Changing a minibinder one residue at a time against a PknH-like protein

An asparagine, set between a proline and a serine in a short loop, was the most distinctive residue of this site on a PknH-like protein from Microbacterium. The site also took in strands bearing hydrophobic side chains, several aspartates and an arginine-rich N-terminus. The starting design was a helical minibinder of 64 residues. None of these binders was made or assayed, so every structure and outcome here is a prediction.

Target sequence, possibly one domain of the protein: MRRTRKRSPLTVAASVASMLALTGCGAQPEGTPTGAAQTSTSTVPSPTEPETAATPEQSGTAAATGIPDGFDLPPCEEQVDVAVVQADFGPEIAFIADTTDTWKPIGPAAQQALVEAEDATACLWGVPNSGQAVSIAVARTPDDGSSLIAALRDASATFSEETVGSARVFSAGELEDGDVTTAVTYVFDGPAWVTVGGGSIATADSTREVALAVHAGLAS

Starting binder: SRLSKEERKEQPLDYYYGYRDNVREDLEELLALGLQSPEAKKQEKEYKNELKRIEKEIKEIEAV

Predicted complex (target, then binder):
Amino acid sequence: MRRTRKRSPLTVAASVASMLALTGCGAQPEGTPTGAAQTSTSTVPSPTEPETAATPEQSGTAAATGIPDGFDLPPCEEQVDVAVVQADFGPEIAFIADTTDTWKPIGPAAQQALVEAEDATACLWGVPNSGQAVSIAVARTPDDGSSLIAALRDASATFSEETVGSARVFSAGELEDGDVTTAVTYVFDGPAWVTVGGGSIATADSTREVALAVHAGLAS
Amino acid sequence: SRLSKEERKEQPLDYYYGYRDNVREDLEELLALGLQSPEAKKQEKEYKNELKRIEKEIKEIEAV
């Protein structure tokens, strides 16, 4: 059995048939949506869960950092316990590669912040050879992340902000990166800037949990 | 442990080469079936787009 892939079209007979049969039918003249309609009717703003919860009343009130200027960046396999990554991204995820020389964060403000960083270590985690991957990075910033933080606050419709101890946390889900929908979380604590995100497996919650775990390792 | 710059480049290239090989094989198998359904055409397009993303990543890594 040569390297057979799990995605072989031959094993997807069910998906071909079920996609056609179940979605039926363009025979929806409007009338009556199915029972699901009940839950998605109308005006309901489905719970956009908007969340003004990301209210920014925290205007810069994070506690003083315990992370010293010039802190050492951990190597990739020391950034976070693999069990934490697996709990949030799945049991098959593993460290794949140090991507420090090639990784780019999503968006021009974060890319510029990486250019301006004093140093960074970026790491790829995933299921080998599968496209199921996420990046984890730690950088040291000369401005305590202030330029990127300001850009993220200007994008408050996209990024929610919270304070956890001495750290500021910005998360976004449902980001489009090309034809992939992804998510990212940034954690800033003094000179430290943590990024977790990218790839189709990423969500706002999973990236947040892992980014806080990475941050906790720096602050100890 | 610390990796040299050359080792940091080789690791992601090996990952993307393996990923590319797998997607190429999947596309080749799909095309060999000769299916004409809309679902098969959609899957073909998805594999081709995936290959374009992989080739872009490879080019960016090779350019470093």

Each round made one change to the working design, meaning the best so far, and was compared with it.

Round 1 made P12A, and computed binding went up sharply. The starting binder, with Pro12 in its first helix, could not be placed on the target with confidence. With alanine it could, although Ala12 only grazed the target's Ala97. Proline lacks the backbone NH that helical hydrogen bonding needs, so the gain probably came from a better-formed helix. P12A became part of the working design.

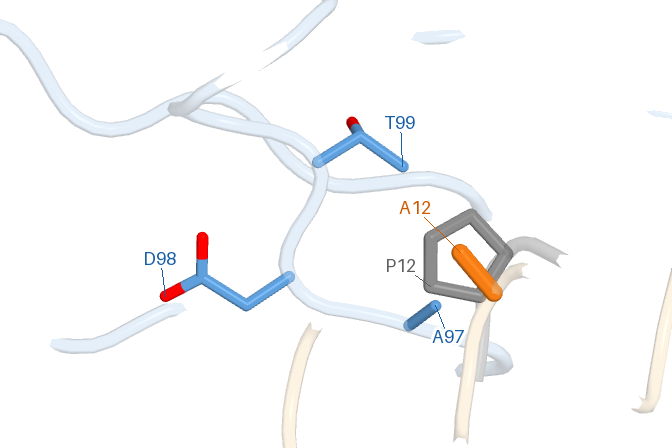
P12A near the target's Ala97, Asp98 and Thr99, with the old side chain in gray, the new one in orange and target residues in blue. Here and below, any dashes link polar atoms that lie close in one sampled model; the text counts only contacts that most of the models share.

Round 2 tried G34Q, which ranked about the same. Neither glycine nor glutamine at this binder loop position kept steady contact with the target. The binder moved and its Glu29 lost a salt bridge to the target's Arg5, an early suggestion that this pairing was dispensable. Gly34 stayed.

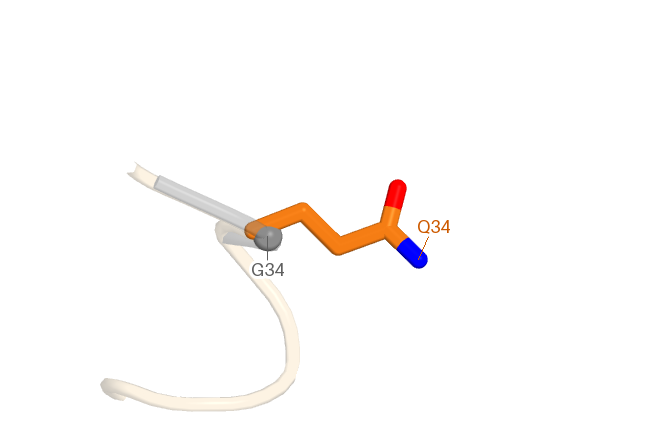
G34Q with the old binder laid onto the new pose and no target residue close enough to be drawn.

V23R, in round 3, left computed binding essentially level. Val23 in the first helix had brushed the target's Arg7, whereas the longer arginine reached the backbone of the target's Ser130 and hydrogen-bonded to it in an adjusted pose. The cost of immobilizing and desolvating so flexible a side chain may have cancelled the benefit. The change was not kept.

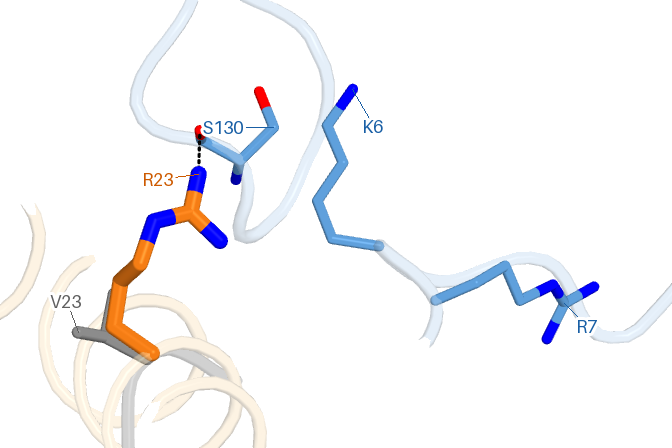
V23R with the target's Lys6, Arg7 and Ser130.

With N22H in round 4, the modelled interface deteriorated badly. The binder's Asn22, also in the first helix, had hydrogen-bonded to the backbone of the target's Asn129, which histidine scarcely reached. As the binder shifted, its Tyr15 left the target's Pro128 and Asn129 for Gly126 and Ala133, and its Gln11 lost a hydrogen bond to the backbone of the target's Asp98. The small amide seems to have held the helix in register in a way the ring could not, and Asn22 was retained.

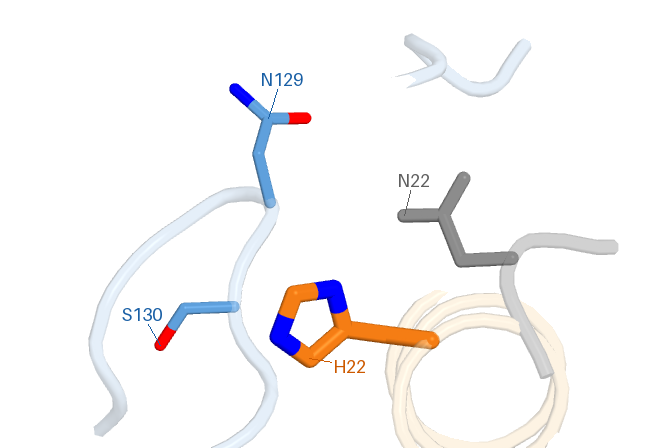
N22H beside the target's Asn129 and Ser130.

Round 5 brought Y19L, and it ranked far worse. Tyr19, a helical turn from the binder's Asn22, had lain against the target's Asn129, Ser130 and Gly131. With leucine the binder no longer had a reliable placement. A flat ring can cover the exposed backbone of a loop of small residues, and a shorter, branched side chain presumably could not. The working design kept Tyr19.

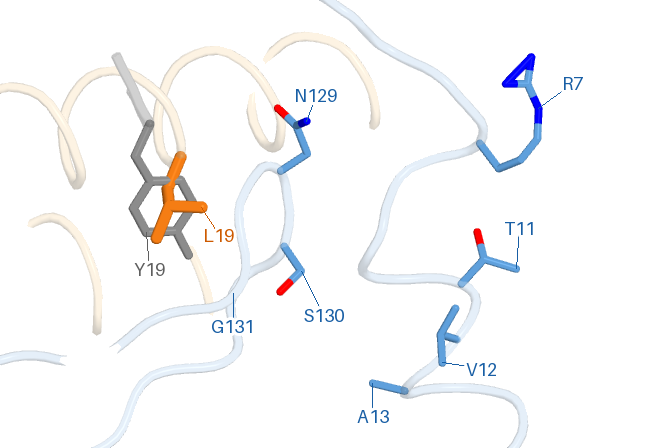
Y19L with target residues including Asn129, Ser130 and Gly131.

Q11R, the change in round 6, was computed to be neutral. Gln11 in the first helix had rested on the target's Ile96 and Ala97 and hydrogen-bonded to the backbone of Asp98. Arginine bonded to the backbone of Ile96 instead, and the repositioned binder lost the salt bridge from its Glu29 to the target's Arg5. One bond to the strand region apparently substituted for another. Gln11 remained.

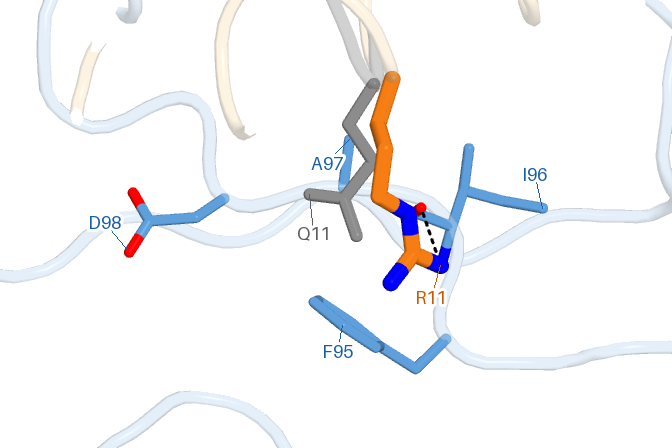
Q11R against the target's Phe95, Ile96, Ala97 and Asp98.

In round 7, E25D made no appreciable difference to the ranking. Glu25 in the first helix had formed salt bridges with the target's Arg2 and Arg5 and leaned against Arg5. Aspartate, one methylene shorter, held no steady contact, and the binder's Lys5 also came away from the target's Asp101 as the pose moved. Exposed charge pairs compete with water, which may be why losing these cost so little. The change was dropped.

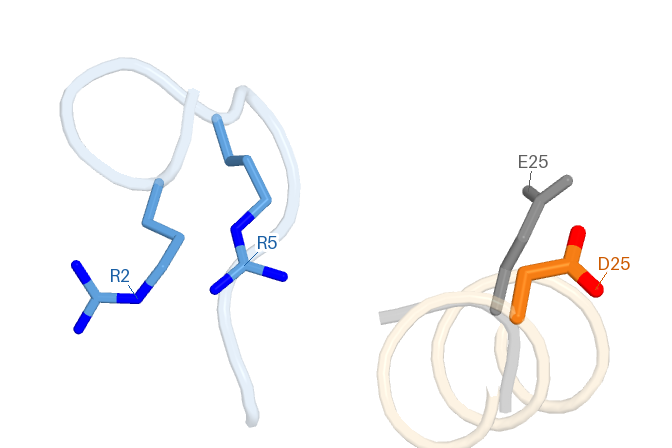
E25D with the target's Arg2 and Arg5.

Round 8 tested N22S, and computed binding went down, though less steeply than with histidine. Serine made only glancing contact with the target's Asn129, and the backbone hydrogen bond was gone. In the altered pose the binder's Tyr15 lost Asn129 too, and its Glu29 parted from the target's Arg5. Since both a larger and a smaller polar residue missed the bond, asparagine's reach and geometry probably mattered, and it stayed.

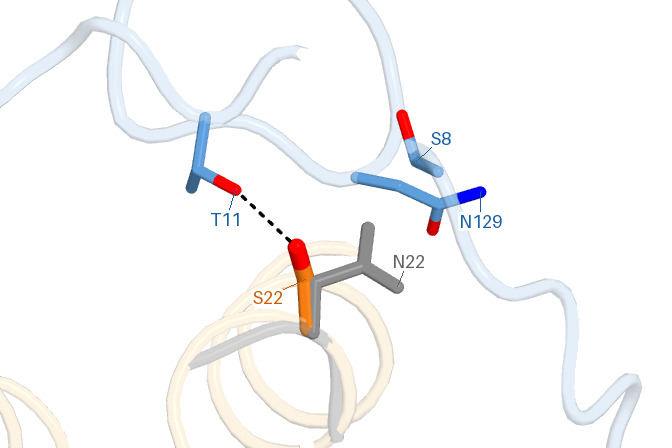
N22S with the old binder laid onto the new pose, near the target's Ser8, Thr11 and Asn129.

I54F, in round 9, was computed to be strongly unfavorable. Ile54 in the second helix had no steady target contact, yet with phenylalanine the complex could not be modelled with confidence. The contacts do not explain this. One possibility is that the bulky ring disturbed the fit between the binder's own helices. Ile54 was kept.

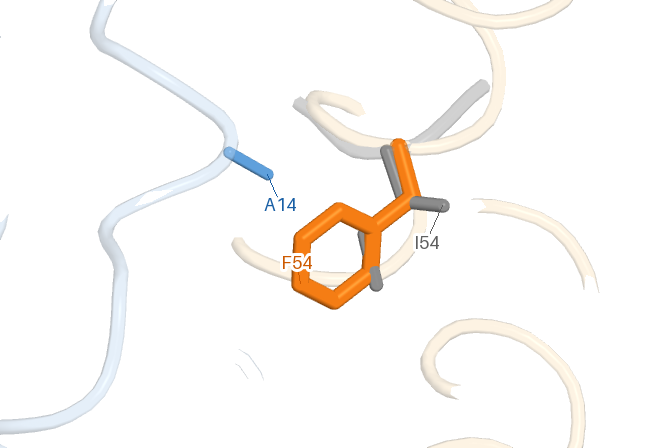
I54F with the variant laid onto the earlier design's pose, near the target's Ala14.

Round 10 introduced Y15H, and the modelled interface improved greatly. Tyr15 in the first helix had touched the target's Ile96, Leu124, Pro128 and Asn129. Histidine gave up Leu124, kept the others and added a hydrogen bond to the backbone of Asn129. The binder resettled, with its Gln11 now also against the target's Phe95 and its Glu29 no longer paired with the target's Arg5. Imidazole likely suited this spot because it offers both a flat face for packing and a ring nitrogen for bonding to the loop. Y15H joined P12A in the working design.

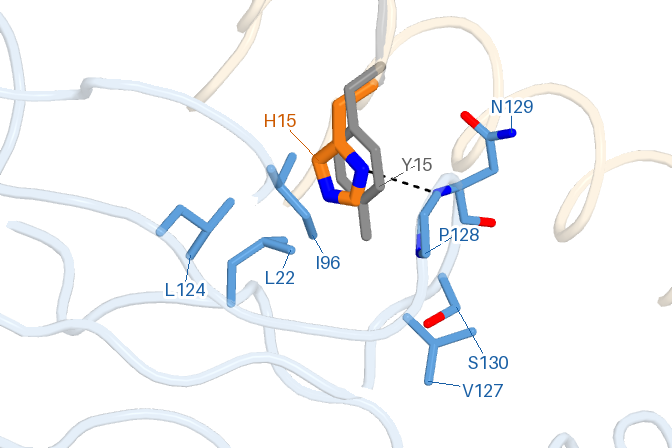
Y15H among target residues including Ile96, Leu124, Pro128 and Asn129.

For K56L in round 11, computed binding held roughly steady. Neither lysine nor leucine at this second-helix position had lasting contact with the target. The pose moved, but the added hydrophobic surface evidently found nothing to cover, and Lys56 stayed.

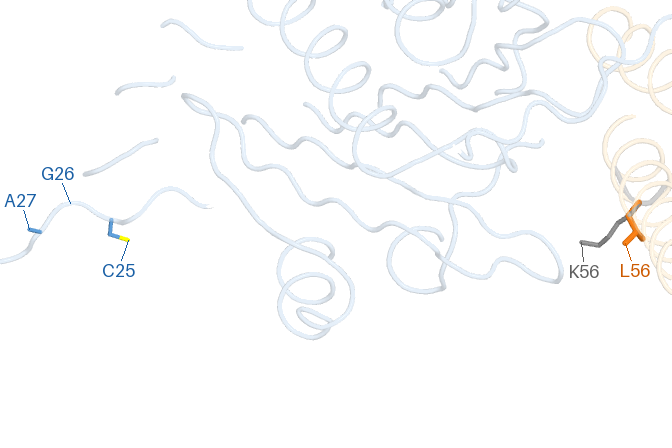
K56L with the target's Cys25, Gly26 and Ala27.

Round 12 made E29D, which ranked on a par with the working design. Glu29 in the first helix was by now paired with the target's Arg2, and the shorter aspartate lost that salt bridge as the binder shifted. As at position 25, a link to the N-terminal arginines appeared to be worth little. The change was not carried forward.

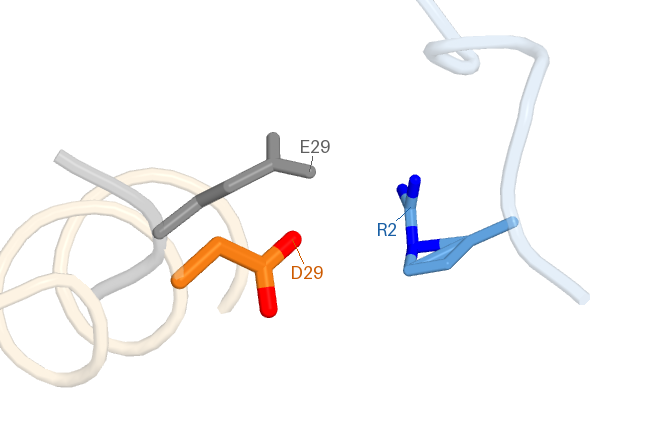
E29D with the target's Arg2.

With R8Q in round 13, computed binding went down a long way. Arg8 in the first helix had lain against the target's Asp98 and formed salt bridges with Asp98 and Asp101. Glutamine still touched Asp98 but had no charge to offer. The binder moved, its Arg2 losing a hydrogen bond to the target's Thr100, its Lys5 leaving Asp101 and its Gln11 leaving Phe95. This suggests that a positive charge spanning the aspartates anchored that whole end of the helix. Arg8 was retained.

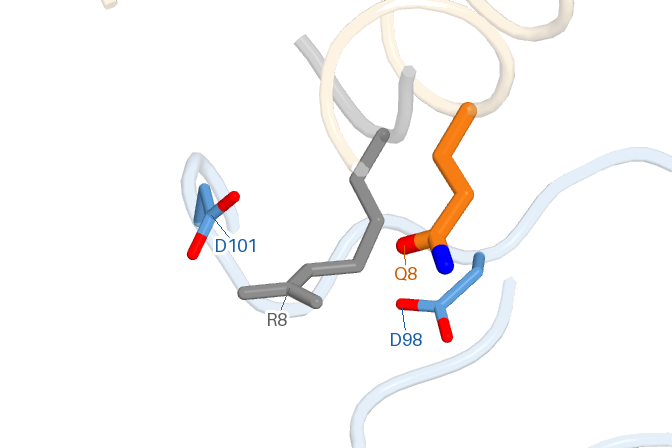
R8Q with the target's Asp98 and Asp101.

D26E, in round 14, was computed to be neither favorable nor unfavorable. Asp26 in the first helix had no steady partner, while the longer glutamate reached the target's Arg5, resting against it and forming a salt bridge. In the new pose the binder's Asn22 also touched Arg5 and gained a backbone hydrogen bond with it. Adding contacts to these arginines thus mattered as little as removing them, and Asp26 stayed.

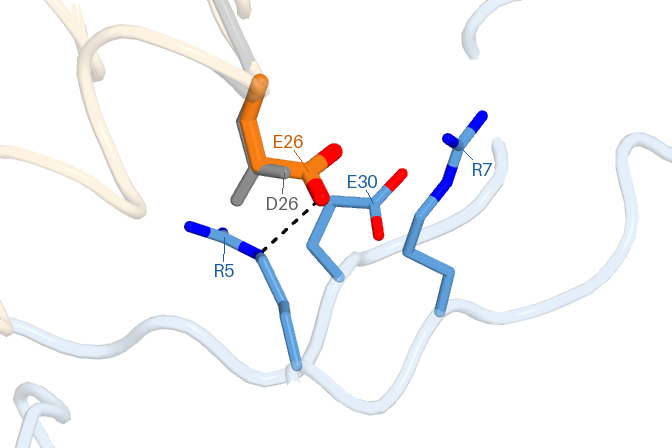
D26E with the old binder laid onto the new pose, showing the target's Arg5, Arg7 and Glu30.

Round 15 tried E57D, and the ranking was effectively unchanged. Glu57 in the second helix had skimmed the target's Thr102, and aspartate made no steady contact. As the binder shifted, its Ile61 also left Thr102 and its Asp26 gained a salt bridge to the target's Arg3. These looked like minor trades at the rim of the interface, and the change was set aside.

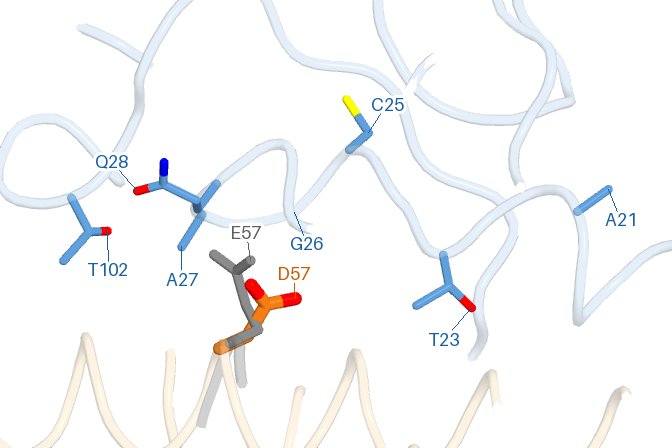
E57D with target residues including Gly26, Ala27 and Thr102.

Round 16 returned to Q11R, now alongside the binder's His15, and it again ranked about the same. Gln11 had covered the target's Phe95, Ile96 and Ala97 while bonding to the backbone of Asp98. Arginine once more exchanged all this for a hydrogen bond to the backbone of Ile96, with some movement of the binder. Either long polar side chain seemed able to serve, and the working design kept glutamine.

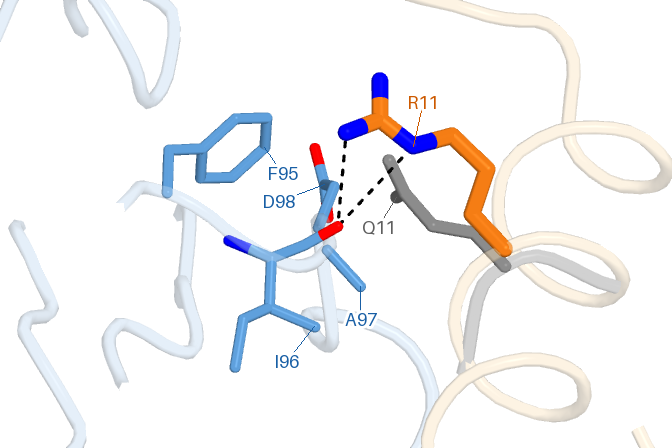
Q11R with the target's Phe95, Ile96, Ala97 and Asp98.

Y19A, in round 17, made the modelled interface deteriorate severely. Alanine still touched the target's Asn129 and Ser130 but fell short of Gly131, which tyrosine had covered. The displaced binder gained a hydrogen bond from its His15 to the Ser130 backbone and a contact between its Val64 and the target's Thr102. However, its Arg2 lost the bond to Thr100 and its Gln11 lost Phe95. The ring may therefore have helped to set the angle of the whole helix. Tyr19 stayed.

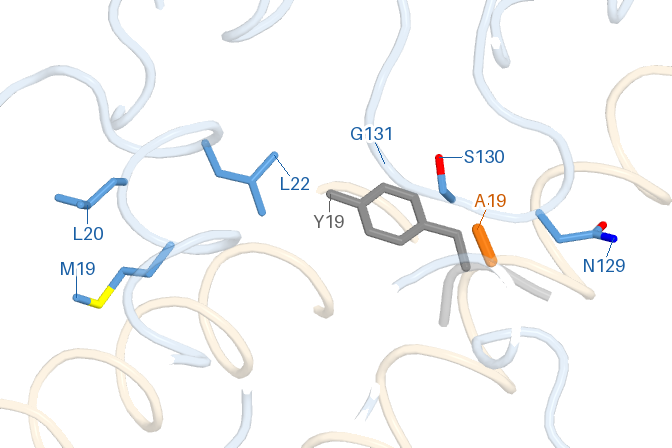
Y19A with target residues including Asn129, Ser130 and Gly131.

Round 18 made Y19T, and it ranked much worse. Threonine touched the target's Asn129 and Ser130 and even hydrogen-bonded to the Ser130 backbone, but it too missed Gly131. The binder shifted, bringing its Val64 onto the target's Thr102 while its Arg2 lost both a salt bridge to Asp98 and the bond to Thr100. Taken with leucine and alanine, this implied that neither hydrophobicity nor a hydroxyl could replace tyrosine's broad ring. The change was rejected.

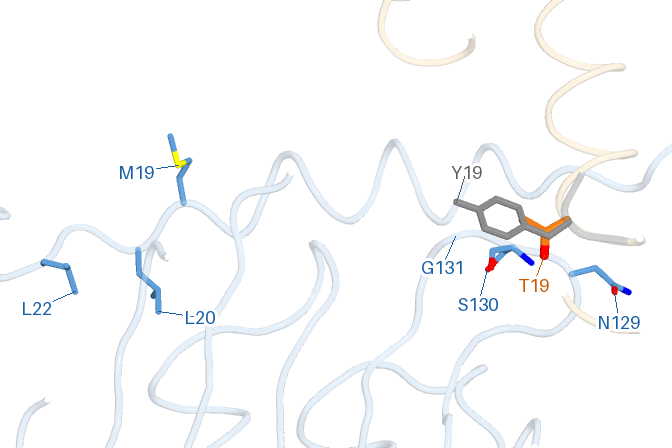
Y19T with target residues including Asn129, Ser130 and Gly131.

The best design overall was P12A+Y15H, which ranked far better than the start and had a confidently predicted interface. Its sequence was: SRLSKEERKEQALDHYYGYRDNVREDLEELLALGLQSPEAKKQEKEYKNELKRIEKEIKEIEAV

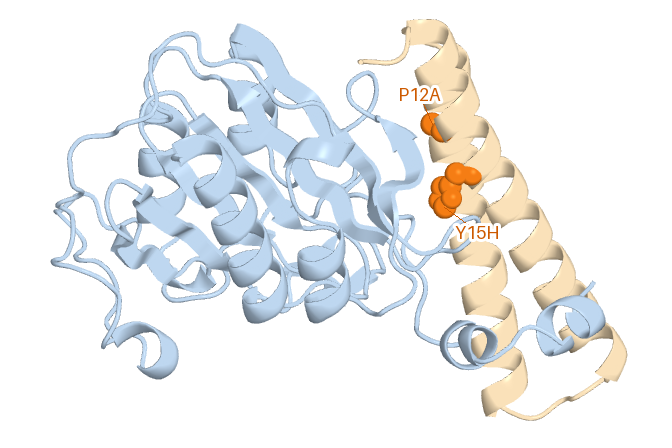
The whole final complex, with the target in pale blue, the binder in pale orange and the side chains that differ from the start as orange spheres.

The predictions favored a first helix, with alanine rather than proline at position 12, that joined the target's aspartate patch to its Asn129 loop. At the acidic end they favored the binder's Arg8 against Asp98 and Asp101, with its Arg2 and Lys5 alongside. Position 11 accepted glutamine or arginine, each bonding to target backbone. At the loop they favored the binder's His15 and Asn22, both hydrogen-bonding to the Asn129 backbone, and between them Tyr19 lying across Asn129 to Gly131. Other modelled contacts were never tested directly, including the binder's Tyr16 on the target's Leu124 and its Arg53 with Asp179 and Val180.

The changes to avoid, by these predictions, were neutralizing binder position 8, putting a smaller nonaromatic residue at 19, swapping the asparagine at 22 for histidine or serine, and placing phenylalanine at 54. Salt bridges to the target's N-terminal arginines came and went with little computed effect, so the predictions favored a close fit to the loop backbone and the aspartates over any further charge pairs there.